Mutations in a minibinder against a Desulfuromonadia hemerythrin family protein

The binder covered a largely hydrophobic surface formed by several helices and adjoining loops of the target, a hemerythrin family protein from Desulfuromonadia. The starting design had 69 residues in three helices. All structures and binding effects were computed, not measured.

Target sequence: MALISWSDSLSVKVKQFDDQHKKLVDMVNQLFDAMKAGKGNQVMGDILKSLIQYTQTHFAAEERIMKQYGYPDFEAHKKEHNALVMQVLDLQKQFQEGKAVLTQNVMTFLRDWLSKHIQGDDKKYGVYLNGKGVS

Starting design: QSFFELLEEFTNVFQEPPKNSEERARRLERLLEKLYEKVQEEEKKEEESEESREYAAELIILIIILAFL

Computed backbone of the complex, before any changes:
């Protein structure tokens, strides 16, 4: 069973971003399956590298569209994207080095992110873009 | 309860259609605290191991899930 099963509940009502989110879901599932199957570190490292690269490409696409259509919270989202990428790149380095040291800063970041996104601060930019005629 | 099992549980709860948003949020926050405690336990072992490498990959998955879901 896949870690994440795509459903319409995950849609942000913007086809471009739904397609990109589906690809991210596929990559996450590939990484998770490789870990459960006990694949070697080279295989996991290759999947991880592709996932991280695509995440950055996806964030850049989101930021470009938010700026193009004047999304009011653009600067805040860009800062959140940058913070997330910093955490992910640090963890990728730890994976490559064979050492993982989780600091309280990473868990604090995760808790803050979860609180914002679970309690209705999800990606509301889809609603905004739909109001601008983007779907 | 292993980190894999906690991550699967977190992801399943996160994907559920919300019938009660507040209760779902509380469940997810509890699961995140358990994930945090599990990682702290492994860090106290002061061990360079393949398990440590796996935790880094699992944390990246969690972060990316939170970023777009």
């Amino acid at each position: 069973m896949a870690l994440i099963s795509w459903s319409d509940s995950l849609s942000v009502k913007v086809k471009q971003f739904d397609d990109q989110h589906k690809k991210l879901v596929d990559m996450v599932n590939q990484l998770f399956d490789a870990m459960k199957a006990g694949k070697g570190n080279q295989v996991m490292g290759d999947i991880l590298k592709s996932l991280i690269q695509y995440t950055q490409t996806h964030f850049a696409a989101e930021e470009r569209i938010m700026k193009q259509y004047g999304y009011p919270d653009f600067e805040a989202h860009k800062k959140e994207h940058n913070a997330l990428v910093m955490q992910v790149l640090d963890l990728q380095k730890q994976f490559q080095e064979g050492k993982a040291v989780l600091t309280q800063n990473v868990m604090t970041f995760l808790r803050d992110w979860l609180s914002k996104h679970i309690q209705g601060d999800d990606k509301k930019y889809g609603v905004y873009l739909n109001g601008k005629g983007v779907s | 309860q292993s980190f894999f099992e906690l991550l699967e549980e977190f992801t399943n709860v996160f994907q559920e259609p919300p019938k009660n948003s507040e209760e779902r949020a509380r469940r997810l926050e509890r699961l995140l605290e358990k994930l945090y405690e599990k990682v702290q336990e492994e860090e106290k072992k002061e061990e360079e191991s393949e398990e440590s490498r796996e935790y880094a990959a699992e944390l990246i998955i969690l972060i990316i899930i939170l970023a777009f879901l």

Each round mutated the working design, the best so far, and was compared with it.

Round 1 checked L32E, which looked like a downgrade in predicted binding. Binder L32, in helix 2, had packed against target M107, L110, R111 and L114, and the mutant could not be placed confidently. A carboxylate probably suited this mostly nonpolar patch poorly, despite the nearby arginine.

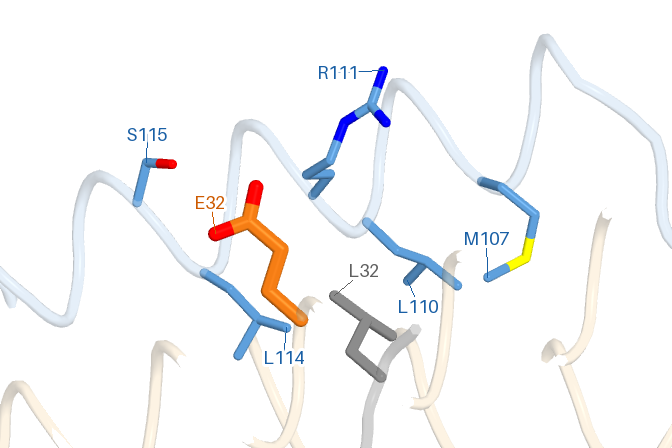
L32E beside target M107, L110, R111 and L114, with the old side chain gray, the new one orange and target residues blue. In every panel, a dashed line is a polar contact in that particular model; the text counts only contacts that most of the models share.

In round 2, the L32E/I60L variant was predicted to bind far worse. Besides altering position 32, it reshaped a helix 3 side chain that had rested on target L48, V88 and L91. No reliable complex emerged, and the effect of I60L alone remained unknown.

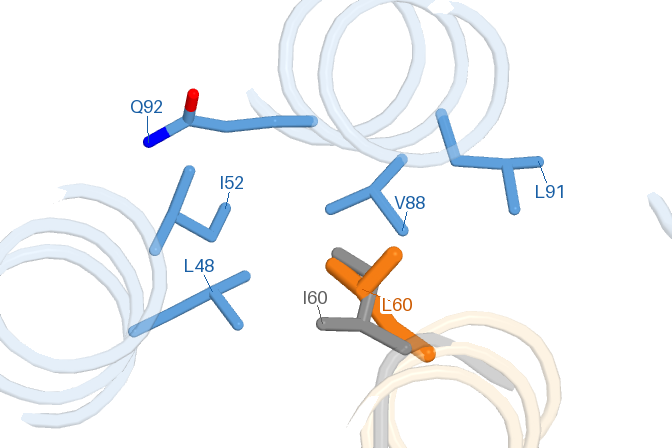
I60L with target L48, V88 and L91.

Round 3 evaluated E8D/I64Q, and computed binding was much weaker, with no dependable pose. Binder E8, in helix 1, had lain against target F32, and I64, in helix 3, against target L51. Putting a polar amide against leucine was a plausible cause, although neither mutation was tested alone.

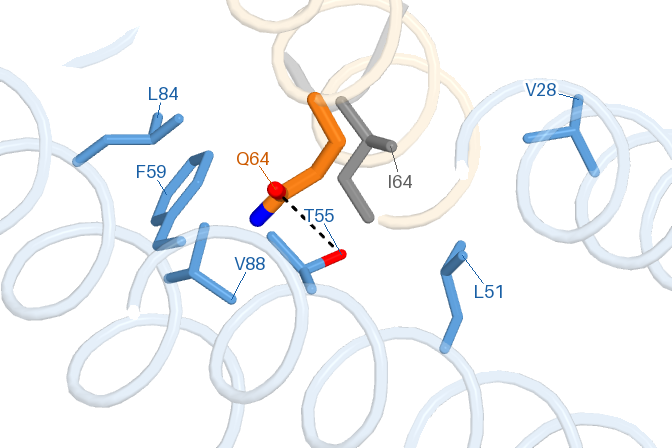
I64Q with target L51, F59 and L84.

Round 4 checked L32Q/S49L, a large predicted downgrade. Binder loop residue S49 had only grazed target G98, and the mutant's placement was uncertain. Glutamine is uncharged, so the result suggested that position 32 needed a nonpolar side chain, though S49L may have contributed.

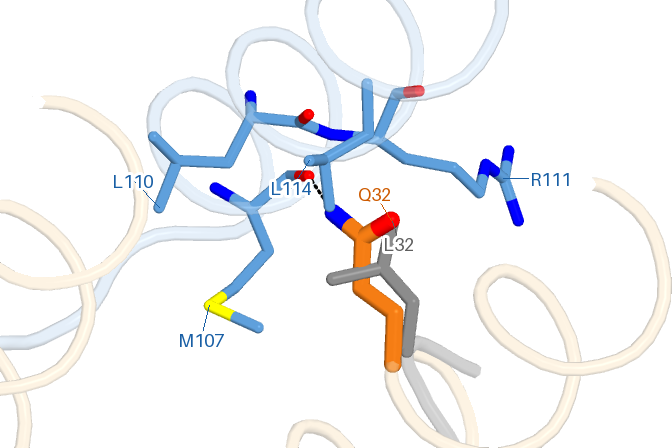
L32Q with target M107, L110, R111 and L114.

In round 5, the E48S variant was predicted to bind about the same and was not kept. Neither side chain at this loop position made lasting contact with the target. The hydrogen bond from binder E50 to target N41 disappeared at no evident cost.

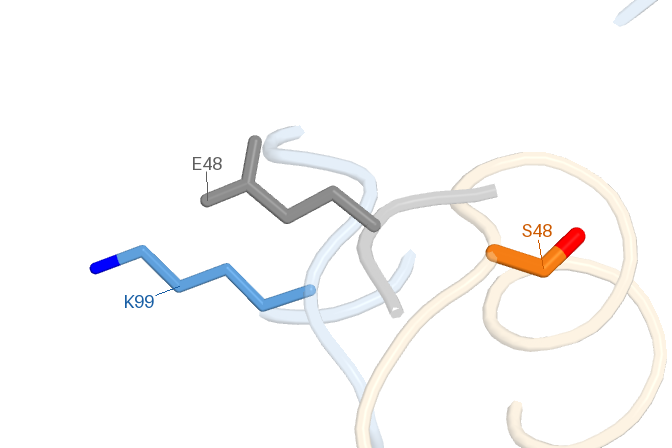
E48S near target K99.

Round 6 evaluated E50D, and modelled binding was about as strong as before. At the start of helix 3, the shorter aspartate no longer reached target N41, again suggesting that this hydrogen bond was dispensable. The starting design remained the working design.

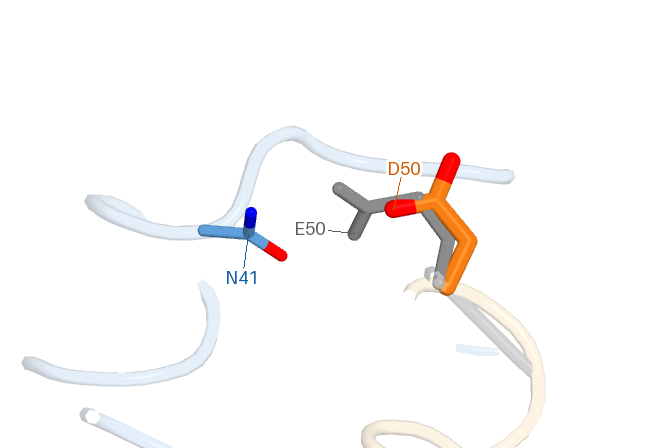
E50D near target N41.

Round 7 checked L69V, which looked like a severe downgrade in the prediction. The binder's C-terminal leucine had packed on target L10, whereas the mutant gave no trustworthy pose. Valine is also hydrophobic but shorter and branched nearer the backbone, so reach or shape probably mattered.

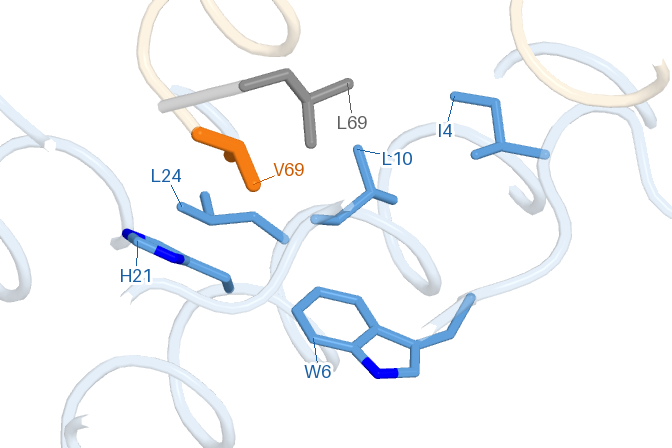
L69V with target L10, H21 and L24.

In round 8, the Y36F/I60V variant was expected to bind about equally well and was set aside. In helix 2, F36 kept the tyrosine's contact with target M107 and exchanged target R111 for L102. V60 still touched target L48, V88 and L91. These modest trims preserved nonpolar packing, which may explain the tolerance.

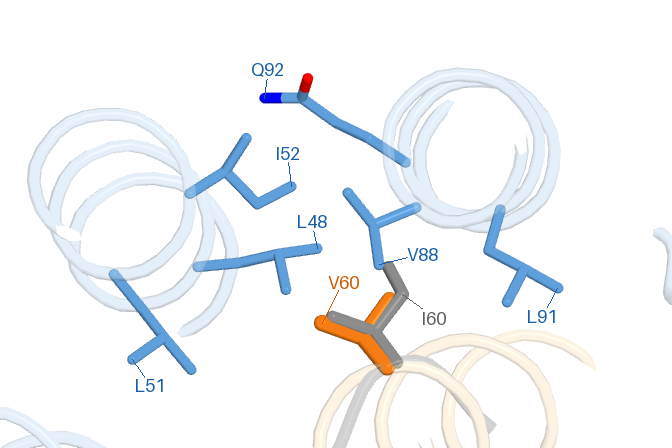
I60V with target L48, V88 and L91.

Round 9 evaluated E8Q/E29D; predicted strength was essentially unchanged, and neither mutation was retained. Binder Q8 left target F32 and merely brushed target A2 and L3. In helix 2, D29 lost the glutamate's faint contact with target L114. Both positions appeared peripheral.

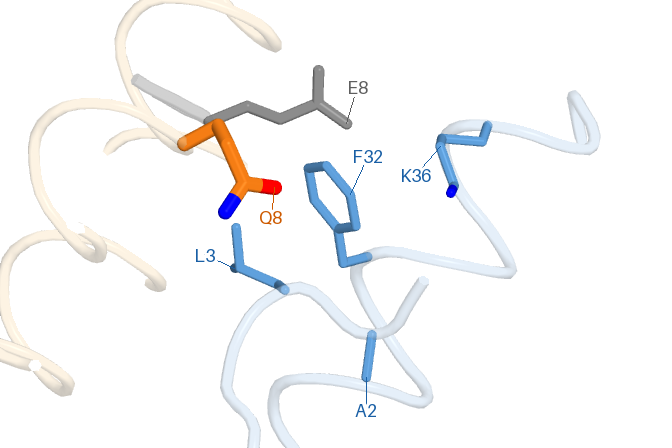
E8Q with target A2, L3 and F32.

Round 10 checked E8S/F14W, which made little computed difference and was dropped. Binder S8 only skimmed target L3 and F32. In helix 1, F14 had lacked a stable contact, while the larger W14 reached target I4 and L10. The added packing brought no net benefit in this pair.

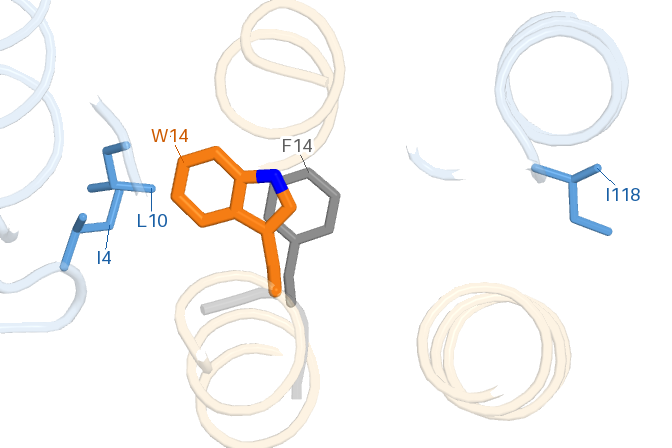
F14W with target I4 and L10.

In round 11, the E54L variant was predicted to bind far better and became the working design. In helix 3, the glutamate had scarcely touched target M35, but leucine packed on both M35 and M44. Replacing a charge with a nonpolar group between flexible methionines probably explained the gain. Binder V39 and E43 also picked up contacts with target T103.

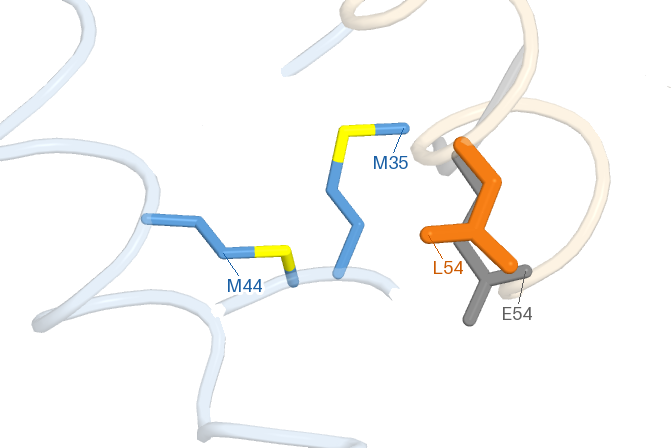
E54L with target M35 and M44.

Round 12 evaluated L32E on this new background, and predicted binding was much weaker. The leucine's packing on target M107, L110, R111 and L114 again gave way to an uncertain pose. L54 evidently could not compensate for a charge at this separate patch.

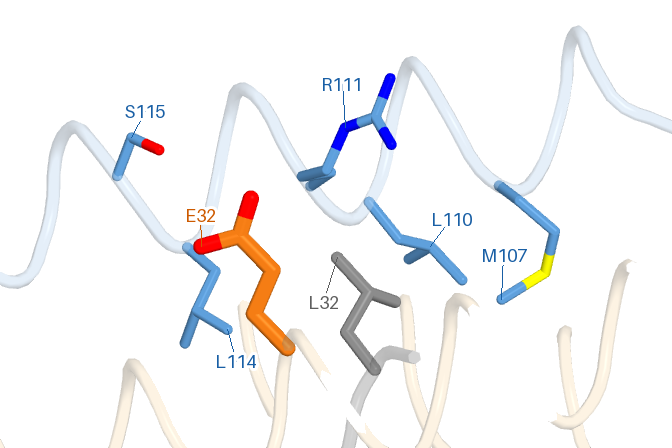
L32E with target M107, L110, R111 and L114.

Round 13 checked F4H, a large downgrade in modelled binding. Binder F4, early in helix 1, had nestled against target F32, M35 and K36, and the mutant had no convincing placement. Histidine retained a ring but was probably too small or polar to replace phenylalanine.

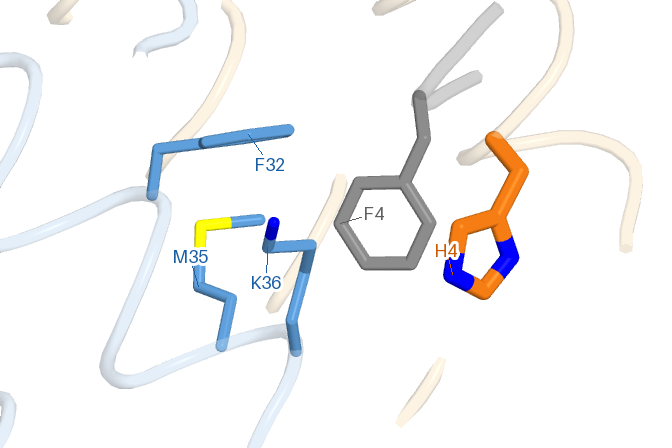
F4H with target F32, M35 and K36.

In round 14, the E48N/S52V variant was predicted to bind worse. In the working design, binder E48 lay against target K99, and S52, in helix 3, against K99 and A100. N48 only grazed target A100, V52 made no steady contact, and binder S49 lost a backbone hydrogen bond to target G98. The pair appeared to loosen the hold on this target loop.

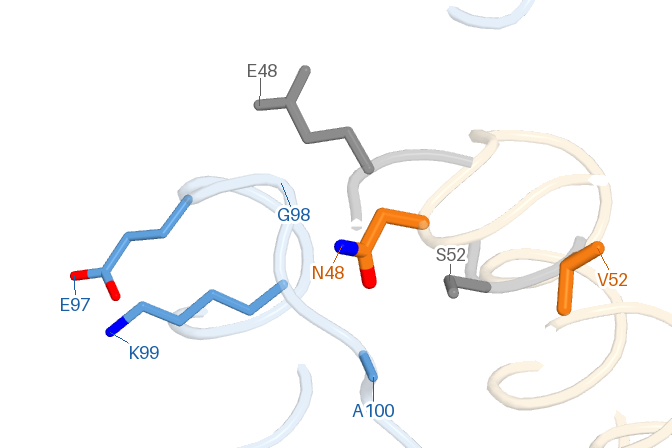
E48N/S52V with target G98, K99 and A100.

Round 15 evaluated R53T, and computed binding was weaker. In helix 3, the arginine had packed on target N41, F95 and G98 and hydrogen-bonded to the backbone of F95 and Q96. Threonine touched only target F95 and A100, probably being too short to reproduce those bonds.

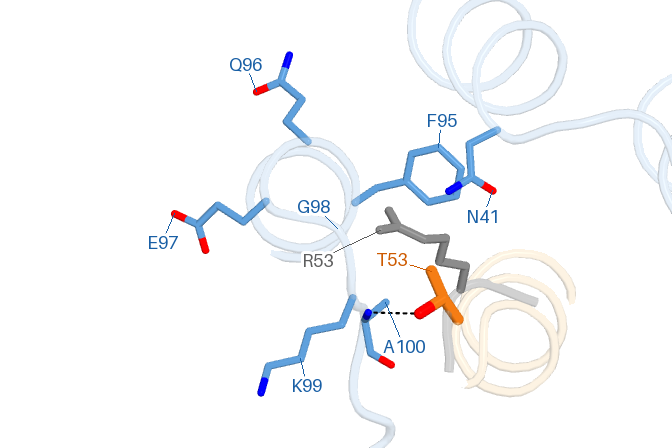
R53T with target N41, F95, Q96, G98 and A100.

Round 16 checked R24K/E48A, a predicted upgrade that was carried forward with E54L. Binder R24, in helix 2, had brushed target I118 and D122, whereas K24 made no lasting contact. A48 traded the packing on target K99 for light contact with G98 and K99. Elsewhere, binder F14 gained target H117, and binder L28 moved from target I118 to L114. The mutated residues' own contacts did not explain the improvement.

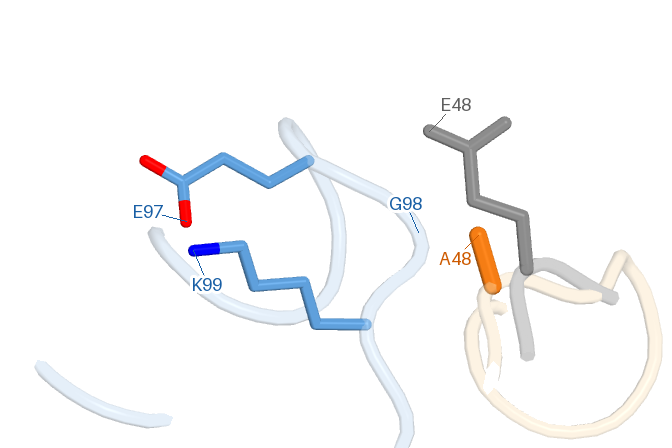
E48A with target E97, G98 and K99.

In round 17, the L7W/Q15M variant was predicted to bind far worse. Both positions lay in helix 1. W7 packed on target F32, as leucine had. Binder Q15 had touched target I4 and hydrogen-bonded to the backbone of L3 and S5, while M15 only packed on target L10. Losing those bonds may have been costly, but the bulkier tryptophan could also have been responsible.

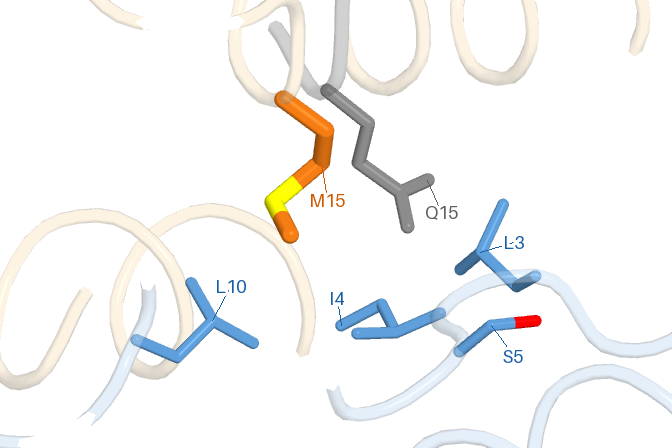
Q15M with target L3, I4, S5 and L10.

Round 18 evaluated A67G/F68L; predicted binding was stronger, and both mutations were kept. At the end of helix 3, A67 had packed on target W113, and F68 on target H21, L24, T55, H58 and F59. G67 formed a backbone hydrogen bond to target H117. L68 formed one to target H21 and packed on L24, F59 and W113. A smaller, more flexible tip may have let the backbone meet the histidines, although neither mutation could be credited alone.

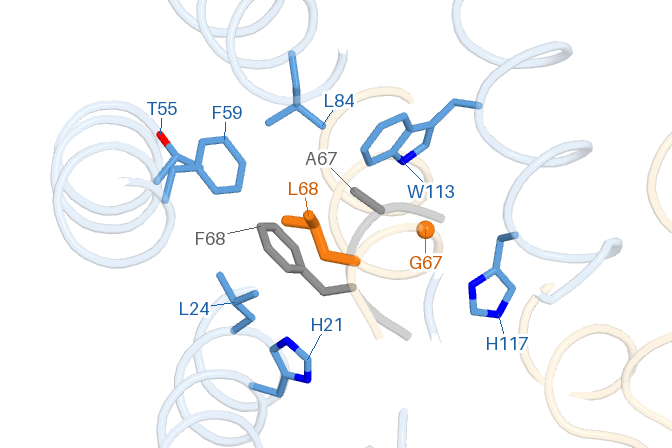
A67G/F68L with target H21, L24, F59, W113 and H117.

The best design overall carried R24K/E48A/E54L/A67G/F68L. Its interface was modelled with confidence, and it was predicted to bind far better than the starting design.

Final design: QSFFELLEEFTNVFQEPPKNSEEKARRLERLLEKLYEKVQEEEKKEEASEESRLYAAELIILIIILGLL

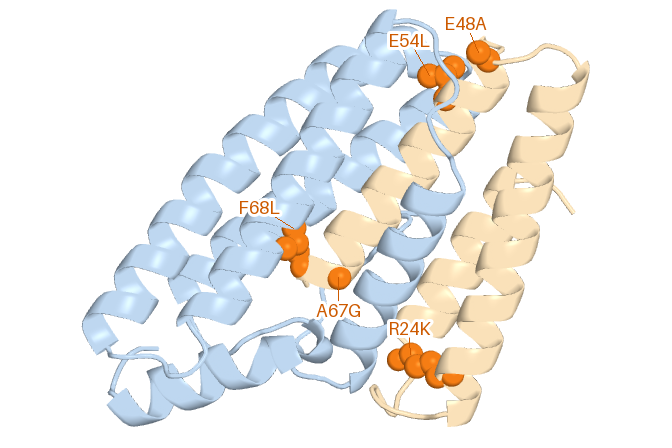
The final complex, with the target pale blue, the binder pale orange and side chains differing from the start as orange spheres.

The predictions favored a hydrophobic interface carried largely by binder helix 3 and supported by the other helices. Among binder positions, they favored leucine at 54 against target M35 and M44, phenylalanine at 4 against target F32, M35 and K36, leucine at 32 against target M107, and leucine at 69 against target L10. Aliphatic residues at 60 and 64 fitted the nonpolar surroundings, and arginine at 53 supplied a long hydrogen-bond donor for the target backbone at F95. G67 with L68, and K24 with A48, were favored as pairs, while positions 8, 29 and 50 appeared tolerant.

The predictions argued against charged or polar replacements at binder positions 4 and 32, and against shortening 53 or 69. With less certainty about the individual mutations, they also disfavored E8D/I64Q, E48N/S52V and L7W/Q15M.